Fitting a minibinder to a DUF1570 domain-containing protein

The site on this gammaproteobacterial DUF1570 domain-containing protein posed a problem of mixed chemistry. It placed aromatic and aliphatic side chains beside histidines, carboxylates and accessible backbone groups. A binder had to cover the nonpolar surface without leaving buried polar atoms unpaired. All structures and binding outcomes described here came from computation, and none was measured.

The target sequence, possibly one domain of the full protein, was: MIVQAKLSFDSSLNVVDKAFAIEAGRILADNPIGFAFYARLQRQGTDILFINDPNMAEMGFFYAPINLLTVNMLYHSSAQEVVSTMVHEATHQNGFFRGLPYQHTQFSEYQAFRNELFFENGKRPSLEARFNLWNTIQEKLYPHLPQGKYPFGDIK

The 65-residue starting binder was: MGVHYAFIGEDEYFEEIKKMNPEETIEFLEKLLSNPSLKNDDSEEGEALKRILKVVVRYLKRKVS

Structure prediction before any mutation:
């Protein structure tokens, strides 16, 4: 028996939003890297919700208490962008279900964006790219979050 | 660069919500959103949590109707 993630298309979606969401699912399932993320979502029965909500400032979120992955289509202009957000939130989902305490930190956002880069480029991002990403997260995107784990050991 | 992503997986809320059905979760989250300590929290984290919980409540209400 195959467990399938439940895709939910909120009534706020227009025709274009729905088309992008459906195409994003296809892109994710057809990409070997993306399929690994999709398979993890399916294994845990994660609900996937697509909305268009101008009152939600976030591009997406994972809400662990009810196992919900949400994408706000308002901030996406292509199916590829939607897939990148799905990979981002699926990284949080996977971290949560690995059985260790999982917290929203600069490190957990680093992991999620790193996985976006991995998916988008088809290969592991360079050390320089990962270092620049870490600095951007700390200085610009998430200066308010606790650091969490330092991703580079003793490298400055 | 883009809109902030937020992951909300708080251990103390997780353990309470895990014991609940969807209707009970809706009631719990609406009570939390109405609590002055969250309702009046103007921090970035407080605002993000309120935005996310409103989406979650709306989703659950649709699911149970």
């Amino acid at each position: 028996m195959i467990v399938q993630a439940k895709l939910s298309f909120d009534s706020s979606l227009n025709v274009v939003d729905k088309a992008f969401a459906i195409e994003a699912g296809r892109i994710l399932a057809d990409n070997p890297i993306g399929f690994a993320f999709y398979a993890r979502l399916q294994r845990q029965g994660t609900d996937i919700l697509f909305i268009n909500d101008p009152n939600m400032a976030e591009m997406g979120f994972f809400y662990a208490p009810i196992n919900l992955l949400t994408v706000n289509m308002l901030y996406h202009s292509s199916a590829q962008e939607v897939v990148s957000t799905m990979v981002h939130e699926a990284t949080h989902q996977n971290g949560f279900f690995r059985g260790l305490p999982y917290q929203h930190t600069q490190f957990s956002e680093y992991q999620a964006f790193r996985n976006e880069l991995f998916f988008e480029n088809g290969k592991r991002p360079s050390l320089e790219a990962r270092f620049n990403l870490w600095n951007t997260i700390q200085e610009k995107l998430y200066p308010h979050l606790p650091q969490g784990k330092y991703p580079f050991g003793d490298i400055k | 660069m883009g809109v902030h992503y937020a992951f909300i997986g708080e251990d103390e809320y997780f353990e309470e919500i895990k014991k609940m059905n969807p209707e009970e979760t809706i009631e719990f989250l609406e009570k939390l959103l109405s609590n002055p300590s969250l309702k009046n929290d103007d921090s970035e984290e407080g605002e993000a949590l309120k935005r996310i919980l409103k989406v979650v409540v709306r989703y659950l209400k649709r699911k149970v109707s």

In the starting model, the binder's first strand and adjoining loops lay along the target, while its fourth helix covered the target's Phe61 and Tyr63 and reached nearby acidic residues. Each variant was compared with the parent sequence, meaning the best design up to that point. All changes were in the binder, and the contact partners named for binder residues belong to the target.

Val55Phe+Arg62Phe ranked far lower than the parent sequence. On the fourth helix, Val55 had rested against the target's Ile51 and Phe61. Phenylalanine also reached Leu49 and Met56, but the neighbouring binder residue Val56 lost Phe61 and Ile66, suggesting that the ring disturbed the seating of the helix. Position 62 also gave up its salt bridge to Asp10.

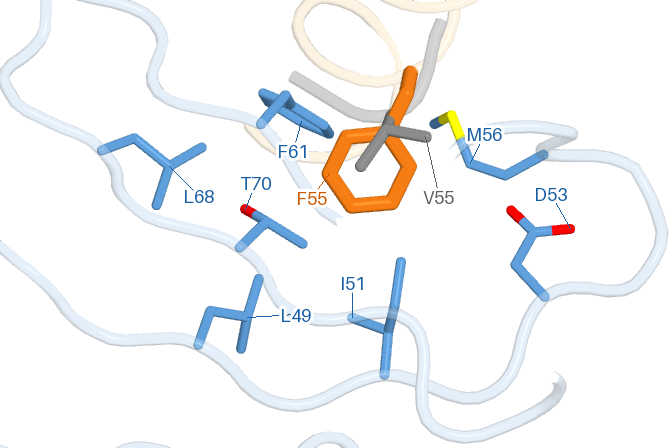
Val55Phe near the target's Leu49, Ile51, Met56 and Phe61, with the old side chain in gray, the new one in orange and target residues in blue. Each close-up shows one of several predicted models, with close polar atoms joined by dashes; only those that persist from model to model count as bonds in the text.

With Ala48Ile+Ile52Thr, the modelled interface deteriorated. Ile48 pressed against the target's Glu58, which alanine had only grazed. Thr52 still met Phe61, but offered that ring a smaller, more polar surface than isoleucine had. The binder's Val56 also lost Phe61, so poorer coverage of the ring was a plausible cause.

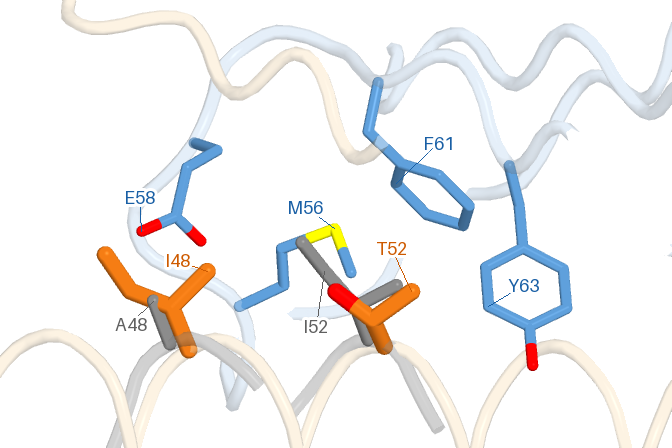
Ala48Ile+Ile52Thr beside the target's Glu58, Phe61 and Tyr63.

Phe7Ile+Leu49Lys was predicted to be beneficial and became the parent sequence. Phe7, in the first strand, had sat among the target's Phe62, His92, Phe96, Tyr102 and His104. Ile7 instead lay against Tyr63 and formed backbone hydrogen bonds with Phe62 and Ala64, the role previously held by the binder's Ile8. The strand had apparently slipped by one residue, and the binder's His4 now filled the pocket lined by Thr85, His88 and Phe113 where its Tyr5 had been. Position 49 had no stable target contact before or after, and its share of the gain was unknown.

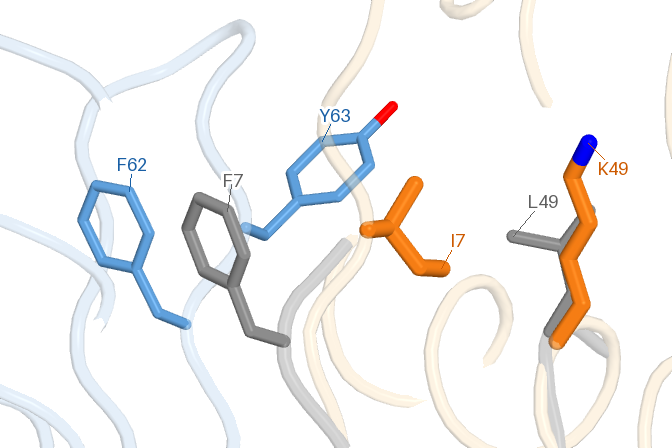
Phe7Ile+Leu49Lys, with the old binder laid onto the new pose and the target's Phe62 and Tyr63 drawn.

His4Thr+Arg51Lys proved strongly deleterious in the prediction. His4, in the loop before the strand, had filled its pocket and hydrogen-bonded to the target's Glu89. The shorter threonine lost these interactions, touching Tyr142 and pairing with the Met59 backbone instead. On the fourth helix, Lys51 traded arginine's salt bridge to Glu58 for a hydrogen bond to the Asn55 backbone. Either loss could have been costly.

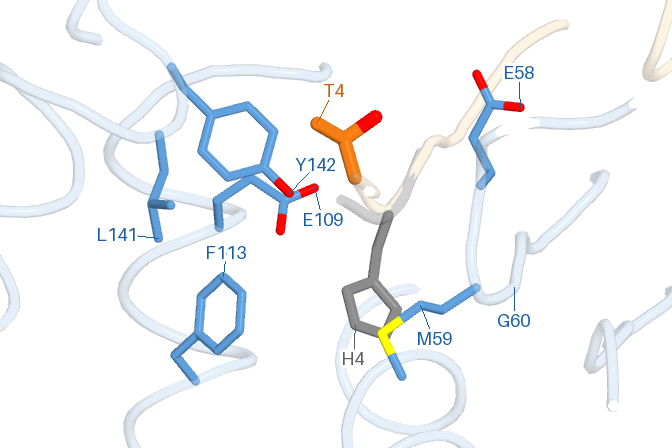
His4Thr among the target's Met59, Phe113, Leu141 and Tyr142.

The variant Tyr5Ile+Ala6Gly ranked lower. Tyr5 had made backbone hydrogen bonds to the target's Gly60 and Phe62, whereas Ile5 lost them and lay against Glu58. Gly6 found backbone hydrogen bonds to His104 and Glu109 but gave up alanine's packing against His92 and His104. The new bonds apparently did not make up for the disrupted strand pairing.

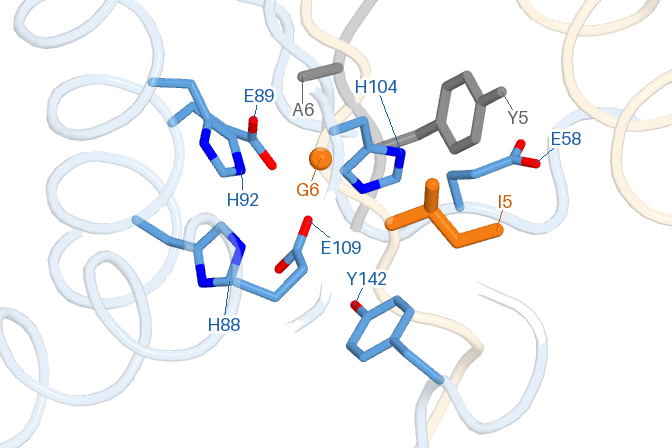
Tyr5Ile+Ala6Gly near the target's Glu58, His92, His104 and Glu109.

Ile7Phe+Ile17Leu made the modelled interface deteriorate. The restored Phe7 did not return to its original pocket. It stayed against the target's Tyr63 and lost the backbone bonds to Phe62 and Ala64. Leu17, in the first helix, retained contact with Pro65, so the strand was the likelier source of the decline.

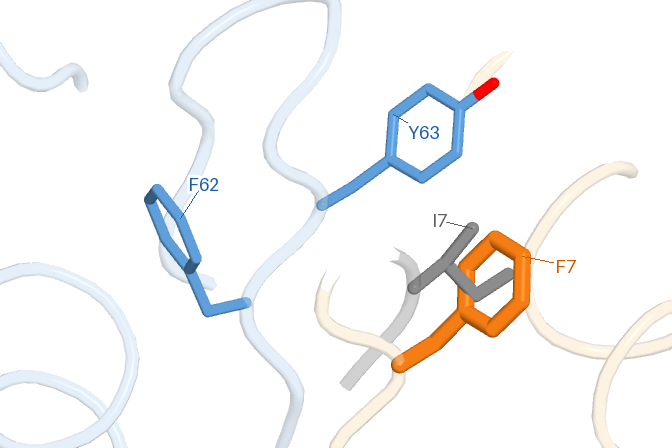
Ile7Phe beside the target's Phe62 and Tyr63.

Under Ala6Val+Ile8Gly+Gly9Pro the modelled interface improved, and all three changes were carried forward. Val6 added the target's Phe62 and Tyr102 to alanine's contacts with His92 and His104. In the following loop, Gly8 relinquished most of isoleucine's packing, while Pro9 gained Phe96. Valine and proline thus supplied nonpolar surface to the aromatic cluster, and glycine may have eased the turn between them, although their contributions were not separated.

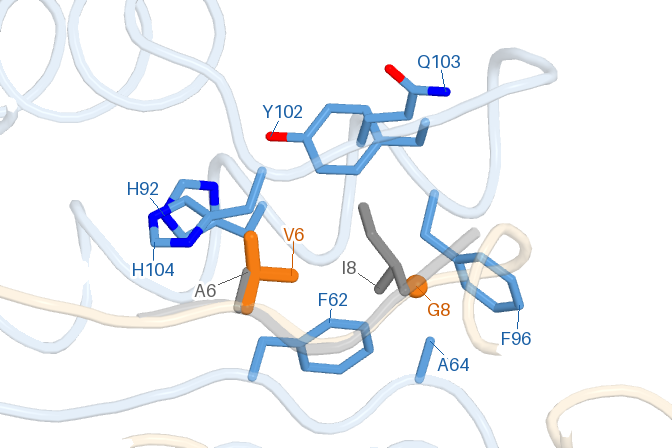
Ala6Val+Ile8Gly among the target's Phe62, His92, Phe96, Tyr102 and His104.

Gly8Ala+Phe14Leu ranked far below the new parent sequence. Ala8 only brushed the target's Tyr102. In the first helix, Leu14 kept Pro65 and Phe96 but lost phenylalanine's contact with Ala64. The binder's Tyr5 also lost its backbone pairing with Gly60 and Phe62, suggesting that a less flexible loop or a smaller helix side chain had unsettled the strand.

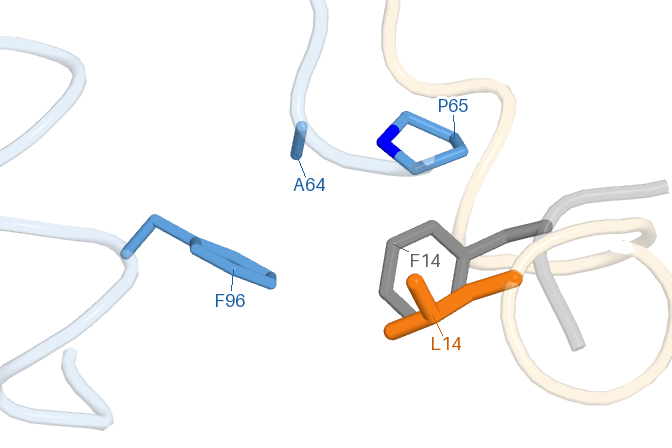
Phe14Leu against the target's Ala64, Pro65 and Phe96.

Tyr5Gly+Arg62Ile ranked higher and was adopted as the parent sequence. Gly5 lost tyrosine's contact with the target's His104 but, unlike the earlier isoleucine, kept the backbone bonds to Gly60 and Phe62. This position appeared to serve mainly through its backbone. Ile62 could not maintain the salt bridge to Asp10, but the binder's Arg58 took it over, leaving Asp53. The binder's Met1 also gained Thr136, and its Glu45 gained His144.

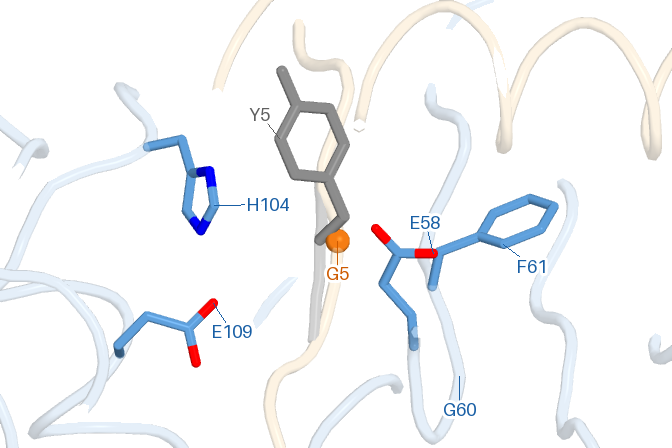
Tyr5Gly near the target's Gly60, Phe61 and His104.

For His4Lys+Val6Ala, the predicted effect was severely deleterious. Lys4 stayed in the pocket but exchanged the hydrogen bond to the target's Glu89 for a salt bridge to Glu116. Ala6 retained His92 while reducing its contact with His104 to a backbone hydrogen bond. The binder's Met1 lost Phe113, Leu133 and Thr136, so the new charge pair may have come at the expense of nonpolar packing.

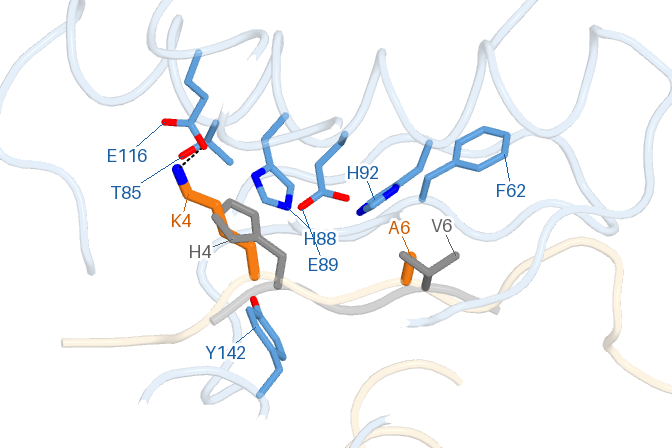
His4Lys+Val6Ala near the target's His88, Glu89, His92 and Glu116.

Glu45Asp+Leu53His+Tyr59Phe, all on the fourth helix, ranked lower. The shorter Asp45 no longer reached the target's His144, while His53 stayed against Tyr63 and added a hydrogen bond to it. Phe59, lacking a hydroxyl group, lost the hydrogen bond to Asp47, and its contact with Ile66 also disappeared. That loss offered a reasonable explanation, though the variant did not isolate it.

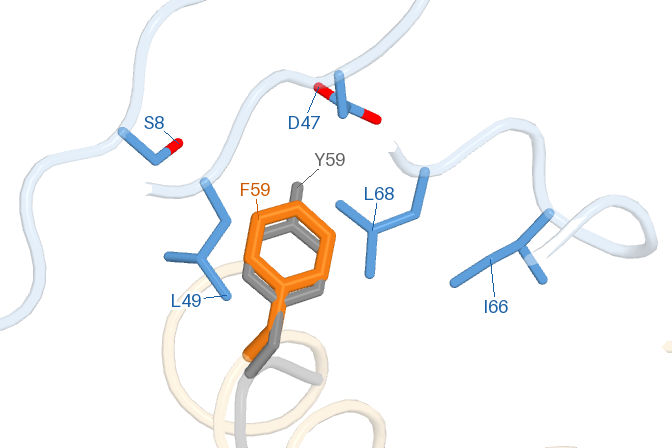
Tyr59Phe beside the target's Asp47, Leu49, Ile66 and Leu68.

The modelled interface deteriorated sharply with His4Arg+Arg58Gln. Like lysine, Arg4 paired with the target's Glu116 and lost Glu89, and the binder's Met1 again left Phe113, Leu133 and Thr136. The repeated pattern suggested that long basic side chains fitted this pocket less well than the compact histidine ring. The uncharged Gln58 compounded the uncertainty by losing both Asp10 and Ile51.

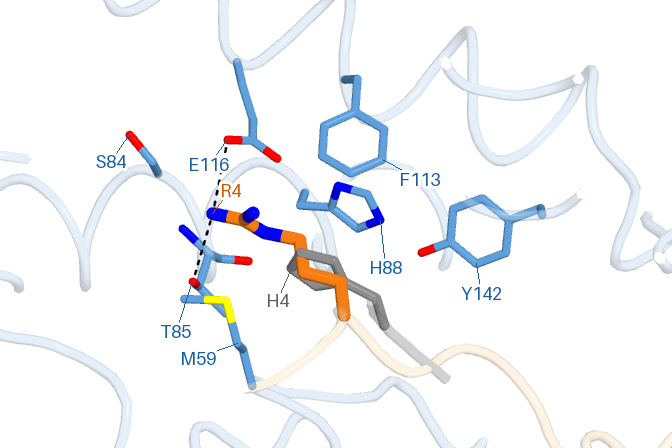
His4Arg among the target's Thr85, His88, Phe113 and Glu116.

Ile52Gln+Val55Gly ranked far lower, and no reliable pose was obtained. Both original side chains had covered the target's Phe61. Glutamine introduced a polar group, while glycine removed a side chain and tends to destabilize helices. Loss of this nonpolar face was a likely cause, but the new contacts could not be assessed.

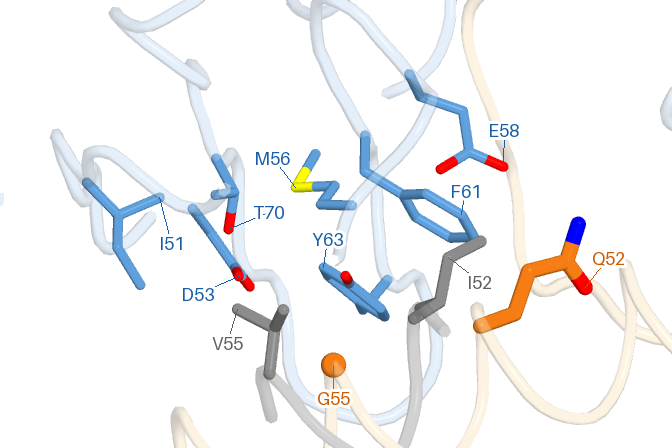
Ile52Gln+Val55Gly with the target's Ile51, Phe61 and Tyr63.

Glu45Ser+Arg58His was predicted to be neutral, and the parent sequence was retained. Ser45 kept only a glancing contact with the target's His144. His58 lost Ile51 and replaced the salt bridge to Asp10 with a hydrogen bond. Close packing at position 45 therefore seemed dispensable, and a hydrogen bond at position 58 seemed sufficient.

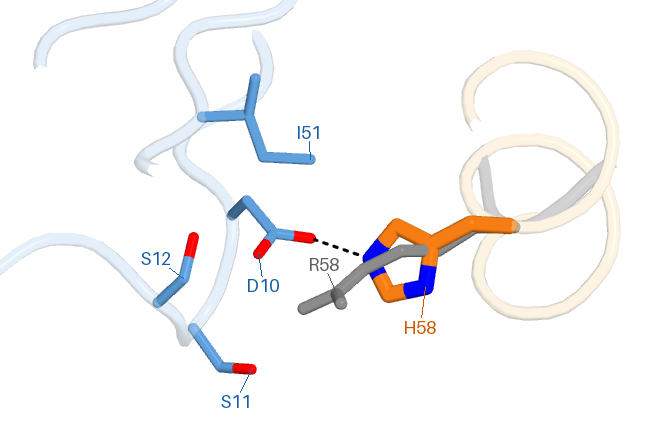
Arg58His near the target's Asp10, Ser11, Ser12 and Ile51.

A large deterioration of the modelled interface followed Val6Asn+Val55Ala. Asn6 kept the target's His92 and His104 and hydrogen-bonded to Tyr102, but the binder's Gly5 lost its backbone bond to Phe62. Ala55 still touched Phe61, with less surface to offer. A polar amide among the rings and thinner packing on the helix could each have contributed.

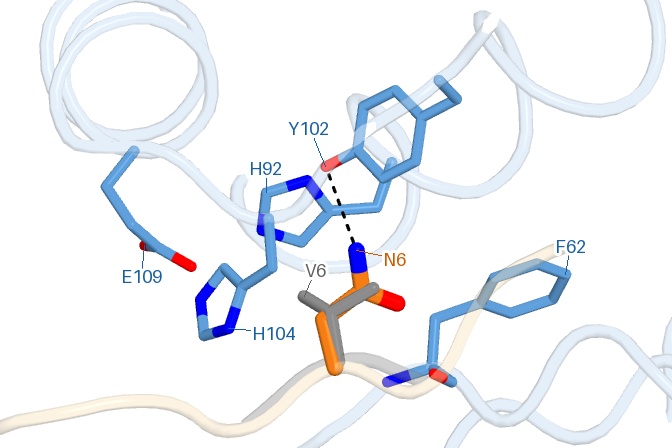
Val6Asn among the target's Phe62, His92, Tyr102 and His104.

Gly2Pro+Lys18Asn was deleterious in the model. Pro2 settled against the target's Met59, which glycine had only skimmed, but the binder's Met1 lost Phe113 and Leu133, perhaps because proline restricted the terminal loop. In the first helix, Asn18 exchanged lysine's packing against Pro65 for a hydrogen bond to that residue's backbone.

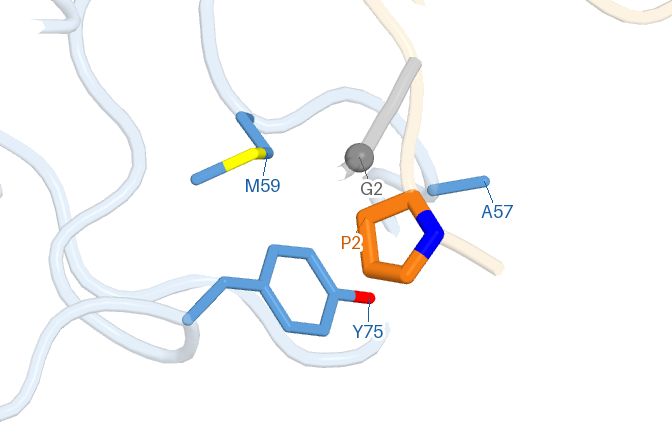
Gly2Pro beside the target's Ala57, Met59 and Tyr75.

Gly8Thr+Ile62Ala ranked below the parent sequence. Thr8 gained the target's Gln103 and His104, and Ala62 lost only a faint contact with Asp10. Elsewhere, the binder's Val3, Lys18 and Glu44 lost Glu58, Pro65 and His144, respectively. The local contacts did not explain the decline, although it was consistent with a preference for glycine in this loop.

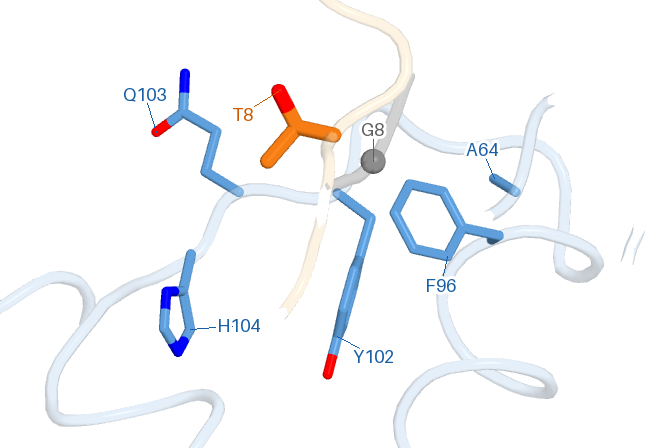
Gly8Thr near the target's Ala64, Tyr102, Gln103 and His104.

The best design overall carried Tyr5Gly+Ala6Val+Phe7Ile+Ile8Gly+Gly9Pro+Leu49Lys+Arg62Ile. It ranked far higher than the starting binder, and its interface was predicted with confidence.

Its sequence was: MGVHGVIGPEDEYFEEIKKMNPEETIEFLEKLLSNPSLKNDDSEEGEAKKRILKVVVRYLKIKVS

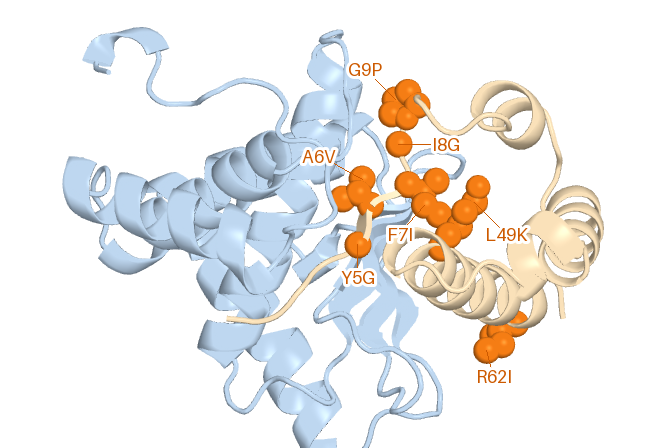
The whole final complex, with the target in pale blue, the binder in pale orange and side chains that differ from the start as orange spheres.

The predictions favored a binder whose first strand paired with the target backbone at Gly60, Phe62 and Ala64. Glycine at binder position 5 and isoleucine at 7 suited this pairing, with Val6, Pro9 and Phe14 meeting the neighbouring rings and Gly8 allowing the turn. Histidine was favored at position 4, where it filled the pocket and bonded to the target's Glu89, alongside a Met1 free to reach Phe113 and Leu133. On the fourth helix, the models favored medium-sized aliphatic residues at 52, 55 and 56 over the target's Phe61, with Tyr59 bonding to Asp47, Arg51 pairing with Glu58, and arginine or histidine at 58 meeting Asp10.

Because changes were always tested together, these preferences remained inferences. The predictions argued against long basic or small side chains at binder position 4, polar ones at 6 and 52, proline at 2, and either enlarging or shrinking Val55. New contacts were generally a poor trade when they came with lost strand pairing or lost packing nearby.